# Reshaping a minibinder against a DUF3574 protein

The surface this binder covered was a helical patch on a DUF3574 domain-containing protein from Gammaproteobacteria. Methionine and leucine side chains formed its middle, with lysines, arginines and acidic residues around the rim. The effects reported here came from a structure prediction model: structures and outcomes alike were computed, and real binding may differ.

Target sequence: MVVKFANRLILLTLLLSTSHAYADEVYRLRLFFGLSLPGGGGVSLEQWQAFQNDEIVKAFDGFNVVDSIGYYKGKPERSKVVTVIVDEQGVEKAKMLASLYARRFGQDSVMLVKVPVAEWDFIGPDYKSATHEQ

Starting binder, 94 residues: SNDNYKLPEKDLKKIIDELRAKYKKYKKEGLSKEEAKEKLTKFLDEAYEEYGKEKISKAEFFKQAFAYLIENPGESGDDDFLGTVIFDLFLKNS

Backbone model:
Amino acid sequence: MVVKFANRLILLTLLLSTSHAYADEVYRLRLFFGLSLPGGGGVSLEQWQAFQNDEIVKAFDGFNVVDSIGYYKGKPERSKVVTVIVDEQGVEKAKMLASLYARRFGQDSVMLVKVPVAEWDFIGPDYKSATHEQ
Amino acid sequence: SNDNYKLPEKDLKKIIDELRAKYKKYKKEGLSKEEAKEKLTKFLDEAYEEYGKEKISKAEFFKQAFAYLIENPGESGDDDFLGTVIFDLFLKNS
């Protein structure tokens, strides 16, 4: 009953609004994948590429990966930082992916930073300013 | 379906216990990881039909199974592979 009432209210609001209503929250996530192994040595480039290509690529349509050096308790650790822009479902995917990585490579954790994004877009070569549109 | 519904812990335990037992059996039979994944995927689809259908979505079922596996560790090498199998099913159904 509450769901049906809420759906009617949401639909009515959308039909009566002249503004562009948004349905879902969008977030920028950063996942910090440490490359140190607990027994010594590191996650090899081949191992990282396998995880990236087998799991990250399947989970997200687009993402960025950068190399980083993080410090924890005074010690440096090489890491891969994955940045993705997603809705709440994508946040769940990212958390499960982080847990899978931590288990696969014996990590205590993977740091995830979630920041709300007001908007994002892909800007093409034909940008037009609203104040300069003919 | 009702994605707020939580499967009983006993049902998740039964599913995960059987998943682990099947993988151990397939390894003993000499199956490759690819062959084992195919069979384990079929088992997990059937488990959804038995325990989760009409109660939660398929994606939510695999999410709960994944969470149980992580929270209740077994053989660490096996659980890494099994976690991958469940996660891939979650992605396919999300």
């Amino acid at each position: 009953m509450v769901v049906k009432f809420a759906n009617r209210l949401i639909l009515l609001t959308l039909l009566l609004s002249t503004s562009h209503a948004y349905a879902d929250e969008v977030y920028r996530l950063r996942l910090f994948f440490g490359l140190s192994l607990p027994g010594g040595g590191g996650v090899s480039l081949e191992q990282w590429q396998a995880f990236q290509n087998d799991e990250i690529v399947k989970a997200f349509d687009g993402f960025n990966v950068v190399d980083s050096i993080g410090y924890y308790k005074g010690k440096p650790e090489r890491s891969k930082v994955v940045t993705v822009i997603v809705d709440e479902q994508g946040v769940e995917k990212a958390k499960m992916l982080a847990s899978l990585y931590a288990r696969r490579f014996g990590q205590d954790s993977v740091m995830l930073v979630k920041v709300p994004v007001a908007e994002w877009d892909f800007i093409g070569p034909d940008y037009k300013s609203a104040t300069h549109e003919q | 379906s009702n994605d707020n519904y939580k499967l009983p812990e006993k049902d998740l335990k039964k599913i995960i216990d059987e998943l682990r037992a099947k993988y151990k059996k397939y390894k003993k039979e000499g199956l490759s990881k690819e062959e084992a994944k195919e069979k384990l995927t079929k088992f997990l689809d059937e488990a959804y039909e038995e325990y989760g259908k009409e109660k939660i979505s398929k994606a939510e079922f695999f999410k709960q199974a994944f969470a149980y596996l992580i929270e209740n560790p077994g053989e660490s090498g096996d659980d890494d592979f099994l976690g991958t199998v469940i996660f891939d099913l979650f992605l396919k159904n999300s």

The binder met the target mainly through its third and fourth helices. Its F66, F87 and F90 surrounded the target's M96, while its K63, D79 and D80 formed salt bridges at the rim. A script chose the changes, applying each set to the incumbent, the best design up to that point.

## Design 1: L19M

The binder's L19, in helix 1, had no consistent contact with the target. Changing it to methionine left predicted binding essentially unchanged, and the starting design remained the incumbent. M19 made no lasting contact either, so this exchange of similar nonpolar side chains probably had little bearing on the interface.

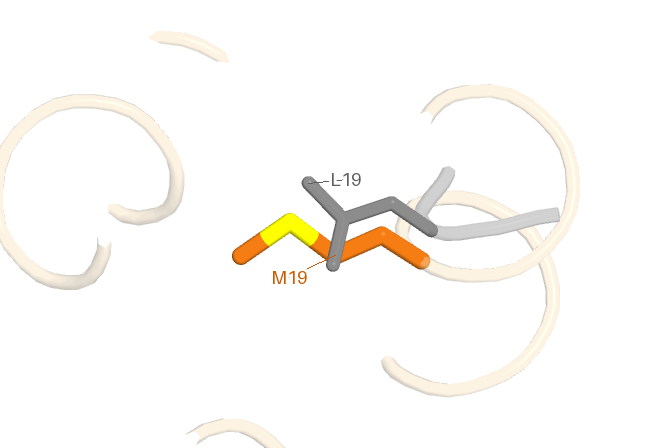
L19M, with the old side chain gray and the new one orange; target residues, blue in the close-ups, are too distant to appear here. Here and below, any dashes link polar atoms that lie close in one sampled model; the text counts only contacts that most of the models share.

## Design 2: L91K

In helix 4, L91 rested against the target's K58, A59 and K93. With lysine in its place, the design ranked worse, and the model could not place the binder reliably. Leucine can lie along the hydrocarbon stems of lysines without disturbing their charged tips. Another positive charge there was probably repelled.

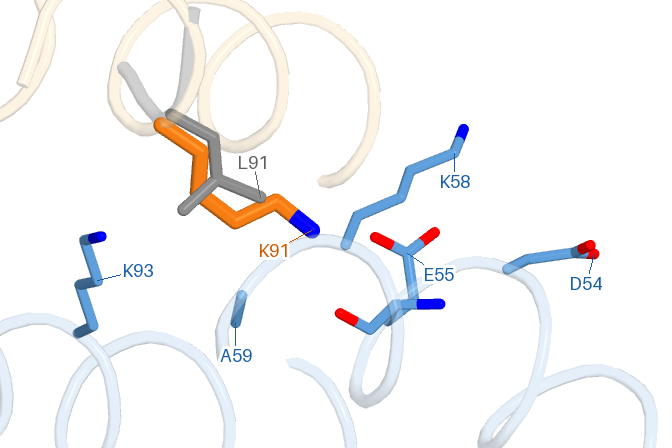
L91K laid onto the incumbent's pose, with target residues D54, E55, K58, A59 and K93.

## Design 3: D79W and D80V

Two helix 4 aspartates, D79 and D80, formed salt bridges with the target's R103 and R104, respectively. They became tryptophan and valine. Predicted binding was reduced, and no dependable arrangement of the complex emerged. Losing both charge pairs could explain this, as could the added bulk, but the two changes could not be judged separately.

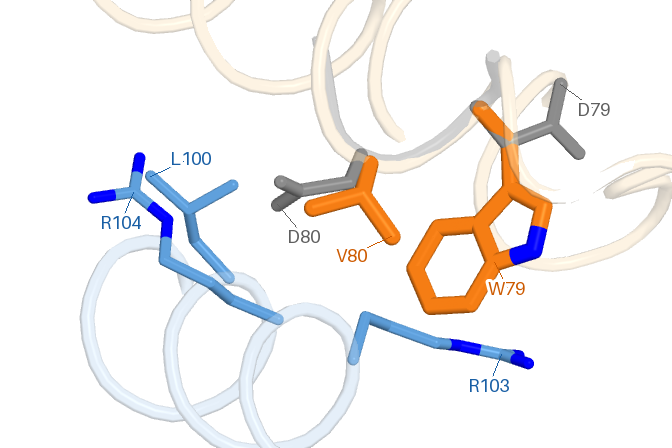
D79W and D80V beside the target's L100, R103 and R104.

## Design 4: K63M and A65L

This design changed two helix 3 residues: K63, which paired with the target's E92, to methionine, and A65, which had no stable target contact, to leucine. It ranked worse, with the binder's position uncertain. Methionine has much of lysine's length but no charge, making the lost salt bridge a likely cause, although A65L may have contributed.

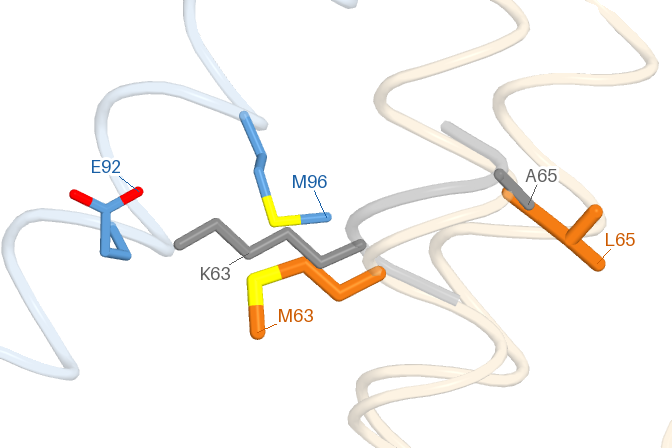
K63M and A65L, shown with the target's E92 and M96.

## Design 5: F66L and D80S

Leucine replaced F66, whose ring reached from helix 3 to the target's M96 and S99, and serine replaced D80, the partner of the target's R104. The pair reduced predicted binding and left the docking unresolved. Either the loss of the broad ring or the loss of the charge could have been responsible.

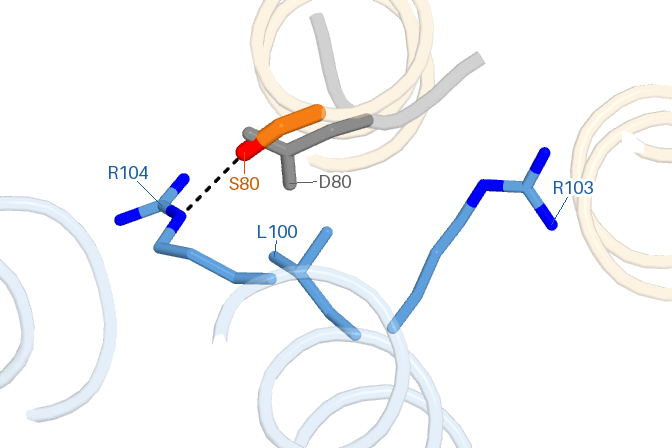
D80S near target residues L100, R103 and R104.

## Design 6: G83A and F90Y

On helix 4, G83 only grazed the target's L100, while F90 lay against its K93 and M96. They became alanine and tyrosine. Predicted binding improved, and this design became the incumbent.

A83 still only grazed L100, and Y90 kept the contact with M96, so the contacts did not explain the gain. Alanine generally stabilizes a helix relative to glycine, and tyrosine's hydroxyl may suit a polar rim, but neither change was tested alone.

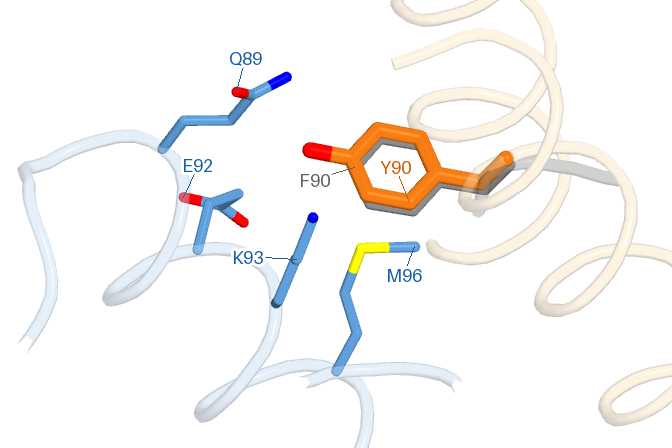
F90Y with the target's Q89, E92, K93 and M96.

## Design 7: F87E and Y90L

F87 in helix 4 covered the target's M96 and L97, and Y90, a turn along, also touched M96. With glutamate at 87 and leucine at 90, the design ranked far worse. The model found no convincing complex. Burying a charge against nonpolar side chains is costly, which made F87E the likelier culprit, though two aromatic rings disappeared together.

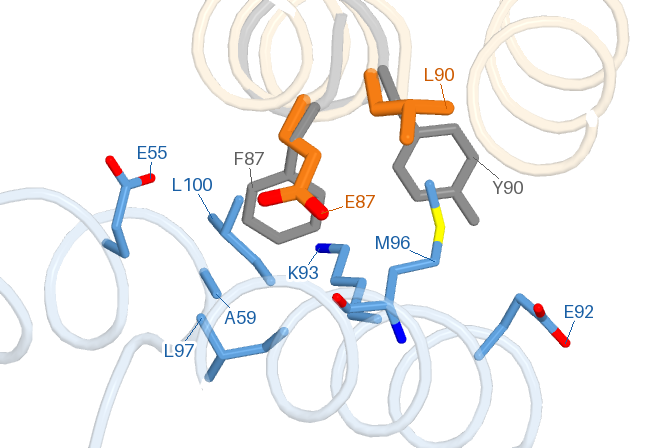
F87E and Y90L laid onto the incumbent's pose, among target residues E55, A59, E92, K93, M96, L97 and L100.

## Design 8: F66L and T84R

Leucine again replaced F66 over the target's M96 and S99, while arginine replaced T84, a helix 4 residue hydrogen-bonded to the target's R104. Predicted binding was greatly reduced, and the new contacts could not be read with confidence. An arginine facing another arginine would be expected to repel it, perhaps compounding the loss of the ring.

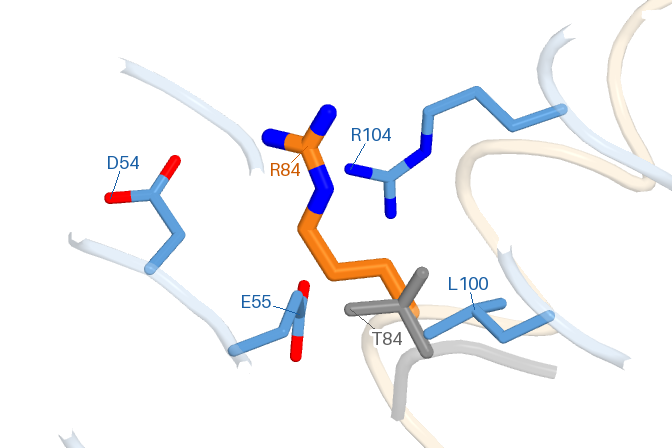
T84R alongside the target's D54, E55, L100 and R104.

## Design 9: I70Q and A83V

I70 in helix 3 leaned on the target's R103 and hydrogen-bonded to it through the binder's backbone. It became glutamine, while A83, just brushing the target's L100, became valine. The design ranked better and took over as the incumbent.

Q70 kept both interactions with R103 and added hydrogen bonds to that arginine and to the side chain and backbone of the target's S99. V83 settled against L100. Meanwhile, the binder's D80 lost its close contact and salt bridge with the target's R104. Glutamine's amide can both donate and accept hydrogen bonds, which plausibly suited this polar edge, but valine may have shared the credit.

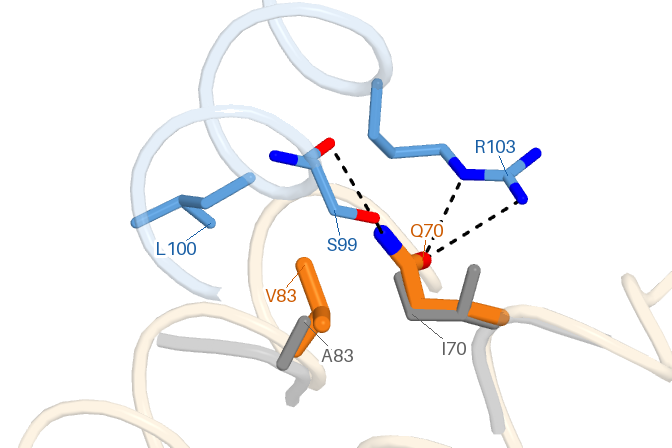
I70Q and A83V with target residues S99, L100 and R103.

## Design 10: D80A

In the incumbent, D80 made only glancing contact with the target's R103 and R104. Changing it to alanine, with nothing else altered, greatly improved predicted binding, and the change was carried forward.

A80 tucked against R103, and the target's L100 now met the binder's F66 while losing close contact with V83. An aspartate without its salt bridge may have been partly shielded from water for little return, whereas a small, helix-friendly alanine could let the surfaces settle together. The earlier valine and serine at this position had come with other changes, in a binder where the bridge was still intact.

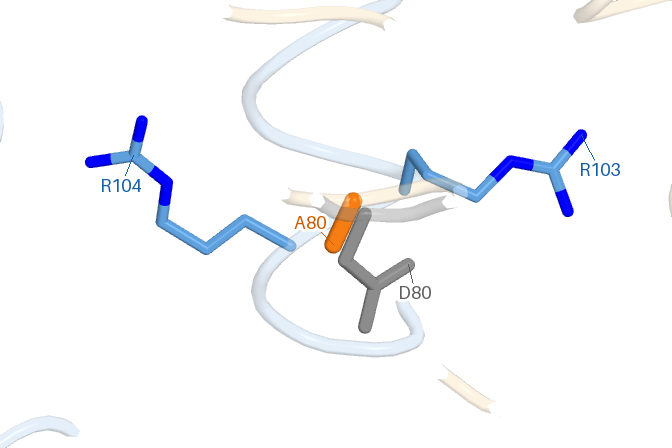
D80A next to the target's R103 and R104.

## Design 11: F66N and D79W

F66 now spanned the target's M96, S99 and L100, whereas D79 only skimmed its R103. Substituting asparagine and tryptophan, respectively, sharply reduced predicted binding. No trustworthy placement emerged. A short polar side chain would cover methionine and leucine poorly, although the bulky tryptophan, also present in design 3, could have done harm too.

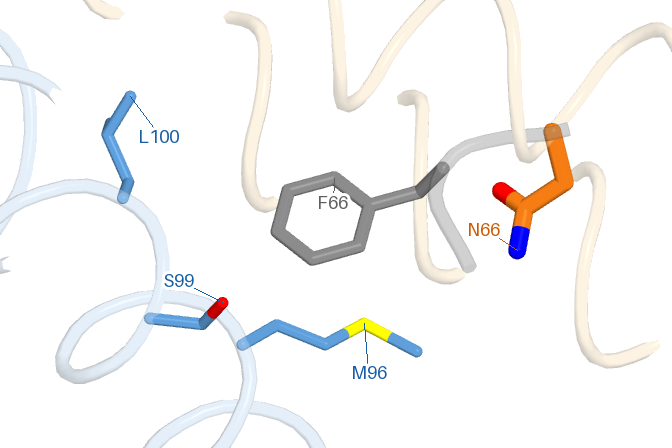
F66N with M96, S99 and L100 of the target.

## Design 12: F66Y and L91W

Here two side chains grew. F66, over the target's M96, S99 and L100, became tyrosine, and L91, against its K58, A59 and K93, became tryptophan. The result ranked far worse and lacked a well-defined binding position. Crowding at either site was plausible, as was the cost of burying tyrosine's hydroxyl.

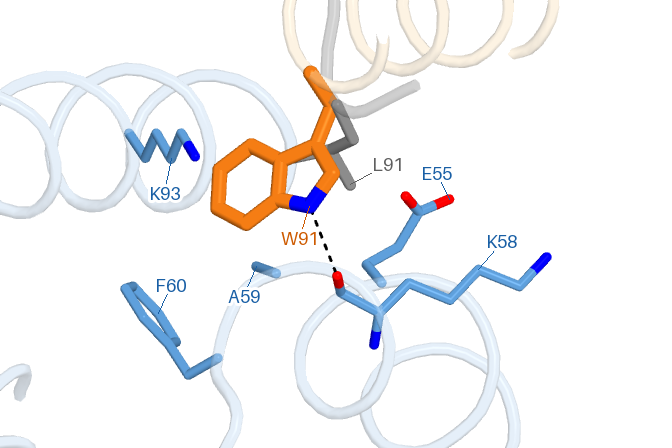
L91W among target residues E55, K58, A59, F60 and K93.

## Design 13: K63M

The binder's K63 lay along the target's E92 and M96 and formed a salt bridge with E92. This time methionine was introduced alone. Predicted binding was strongly reduced, and the model no longer settled on a complex. Since methionine could supply similar nonpolar contact, the charged tip was probably what mattered. That reading also fitted design 4.

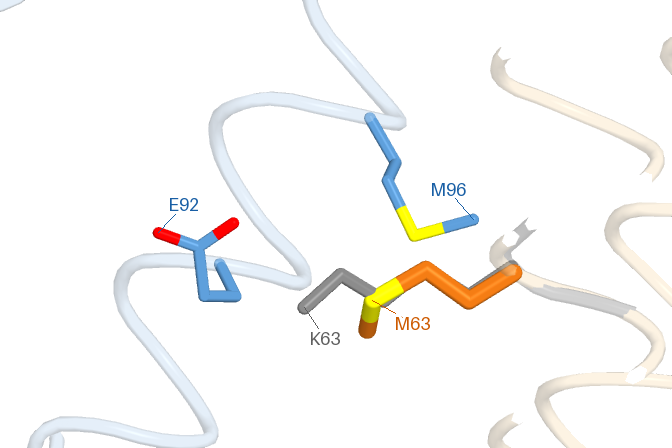
K63M beside target residues E92 and M96.

## Design 14: Q70N and Y90F

Q70, hydrogen-bonded to the target's S99 and R103, was shortened to asparagine. Y90, by now touching the target's K93 as well as M96, reverted to phenylalanine. This combination ranked far worse.

F90 kept the same neighbors. N70 still bonded to the S99 and R103 side chains, but lost both backbone-mediated bonds and its snug fit against R103. The target's L100 traded F66 for V83, and the binder's K37 no longer sat near the target's K58. Asparagine was probably too short to sustain the network, though the missing tyrosine hydroxyl may also have counted.

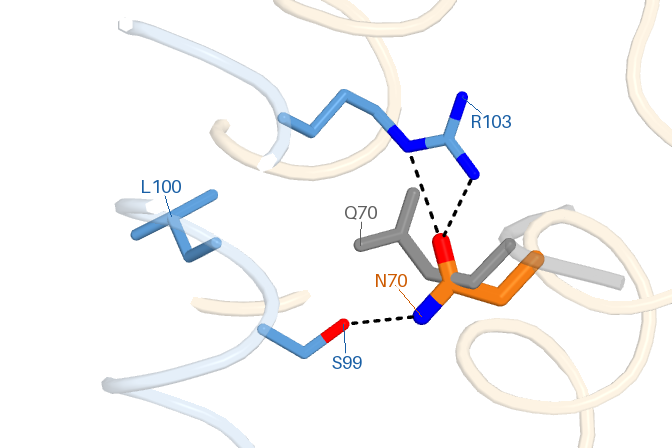
Q70N with the target's S99, L100 and R103.

## Design 15: V83I and F87M

V83 lightly touched the target's L100 and R103, while F87 spread across its K93, M96, L97 and L100. Isoleucine at 83 and methionine at 87 reduced predicted binding by a large margin.

I83 remained peripheral. M87 kept the nonpolar partners but lost K93, and the binder's Q70 no longer nestled against R103. A flexible methionine may have filled the center less well than a flat, rigid ring, but an effect of the larger I83 could not be excluded.

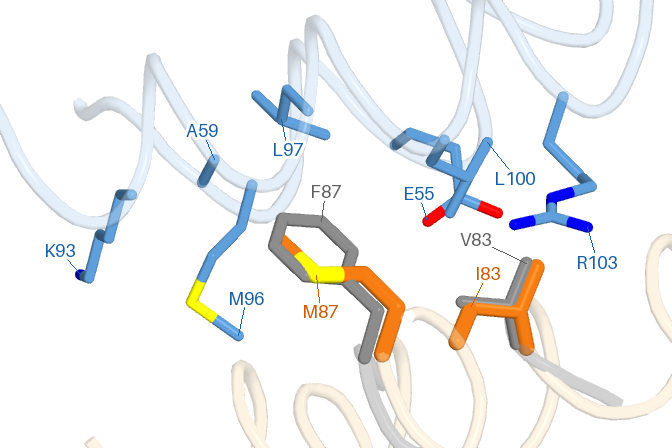
V83I and F87M with target residues E55, A59, K93, M96, L97, L100 and R103.

## Design 16: Q70E

Glutamate, nearly identical in shape, replaced Q70 in its hydrogen-bond network with the target's S99 and R103. The design ranked far worse.

E70 gained a salt bridge to R103 and kept a hydrogen bond to S99, but the rest of the network disappeared, including the bond to the S99 backbone. The binder's F66 also lost close contact with the target's S99 and L100. Charged glutamate cannot donate a hydrogen bond to a backbone carbonyl, and the new charge pair apparently did not compensate.

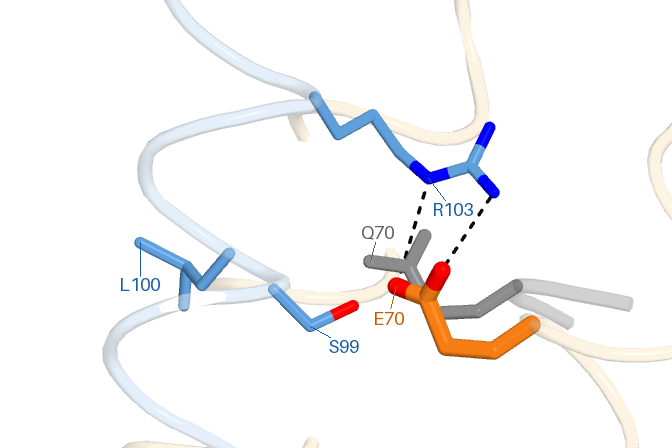
Q70E alongside S99, L100 and R103 of the target.

## Design 17: F66Y and P73I

Tyrosine replaced F66 over the target's M96, S99 and L100, and isoleucine replaced P73, a loop residue at the fringe of the target's R103. Predicted binding was much reduced, with no reliable docked structure. The result echoed design 12 and suggested that a hydroxyl fitted poorly at 66, although removing proline could also have loosened the loop.

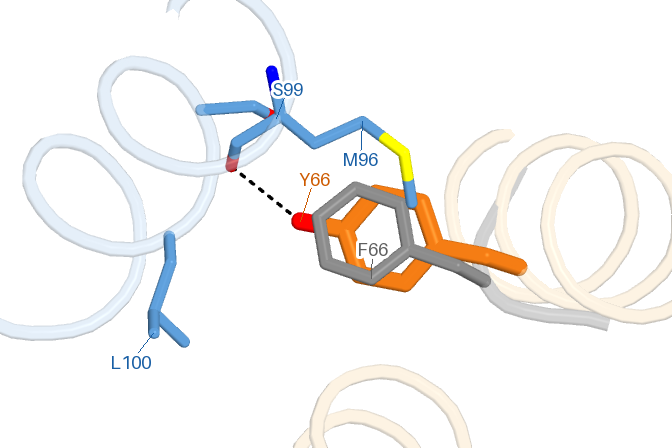
F66Y near target residues M96, S99 and L100.

## Design 18: F66H and S94T

F66, on that same patch, became histidine, and the binder's terminal S94, scarcely in contact with the target's Q89, became threonine. This design ranked far worse, and its interface could not be modelled with confidence. Because S94T was a mild change at the periphery, histidine's smaller, more polar ring was the more likely cause.

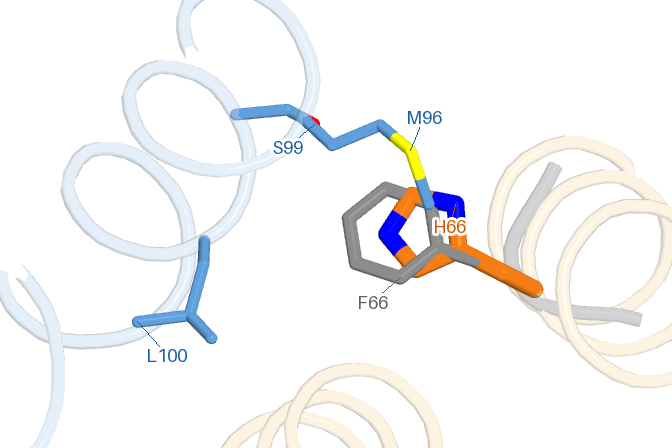
F66H with the target's M96, S99 and L100.

## The resulting binder

Design 10 was the best overall. It carried I70Q, D80A, G83V (by way of alanine) and F90Y, ranked far better than the start, and had a confidently predicted interface.

Final binder: SNDNYKLPEKDLKKIIDELRAKYKKYKKEGLSKEEAKEKLTKFLDEAYEEYGKEKISKAEFFKQAFAYLQENPGESGDDAFLVTVIFDLYLKNS

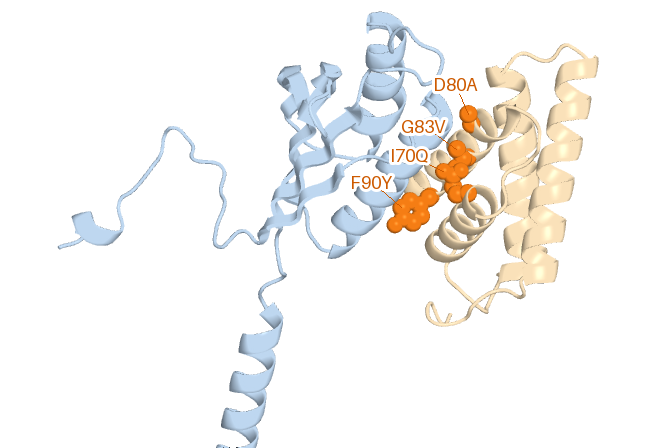
The whole final complex, with the target pale blue, the binder pale orange and side chains that differ from the start as orange spheres.

## What this target wanted from a binder

The predictions favored broad nonpolar cover for the target's M96, L97 and L100, supplied by phenylalanines at binder positions 66 and 87. Every design that replaced either ranked worse, although each also carried a second change. Beside them, the binder's Y90 lay over the target's K93 and M96, and its L91 fitted against K58, A59 and K93.

At the rim, single changes gave the clearest evidence. The predictions favored lysine at binder position 63 to pair with the target's E92, and glutamine at 70 to hydrogen-bond with its S99 and R103. Once the salt bridge at position 80 had gone, they preferred a small, neutral alanine there. The binder's T84 kept its hydrogen bond to the target's R104, while the separate value of V83 remained unclear.

The changes to avoid, by these predictions, were those that shrank the central rings or made them polar, put a positive charge at 91, or removed the charge at 63. At position 70, they favored a full-length neutral amide even over an acid that formed a salt bridge.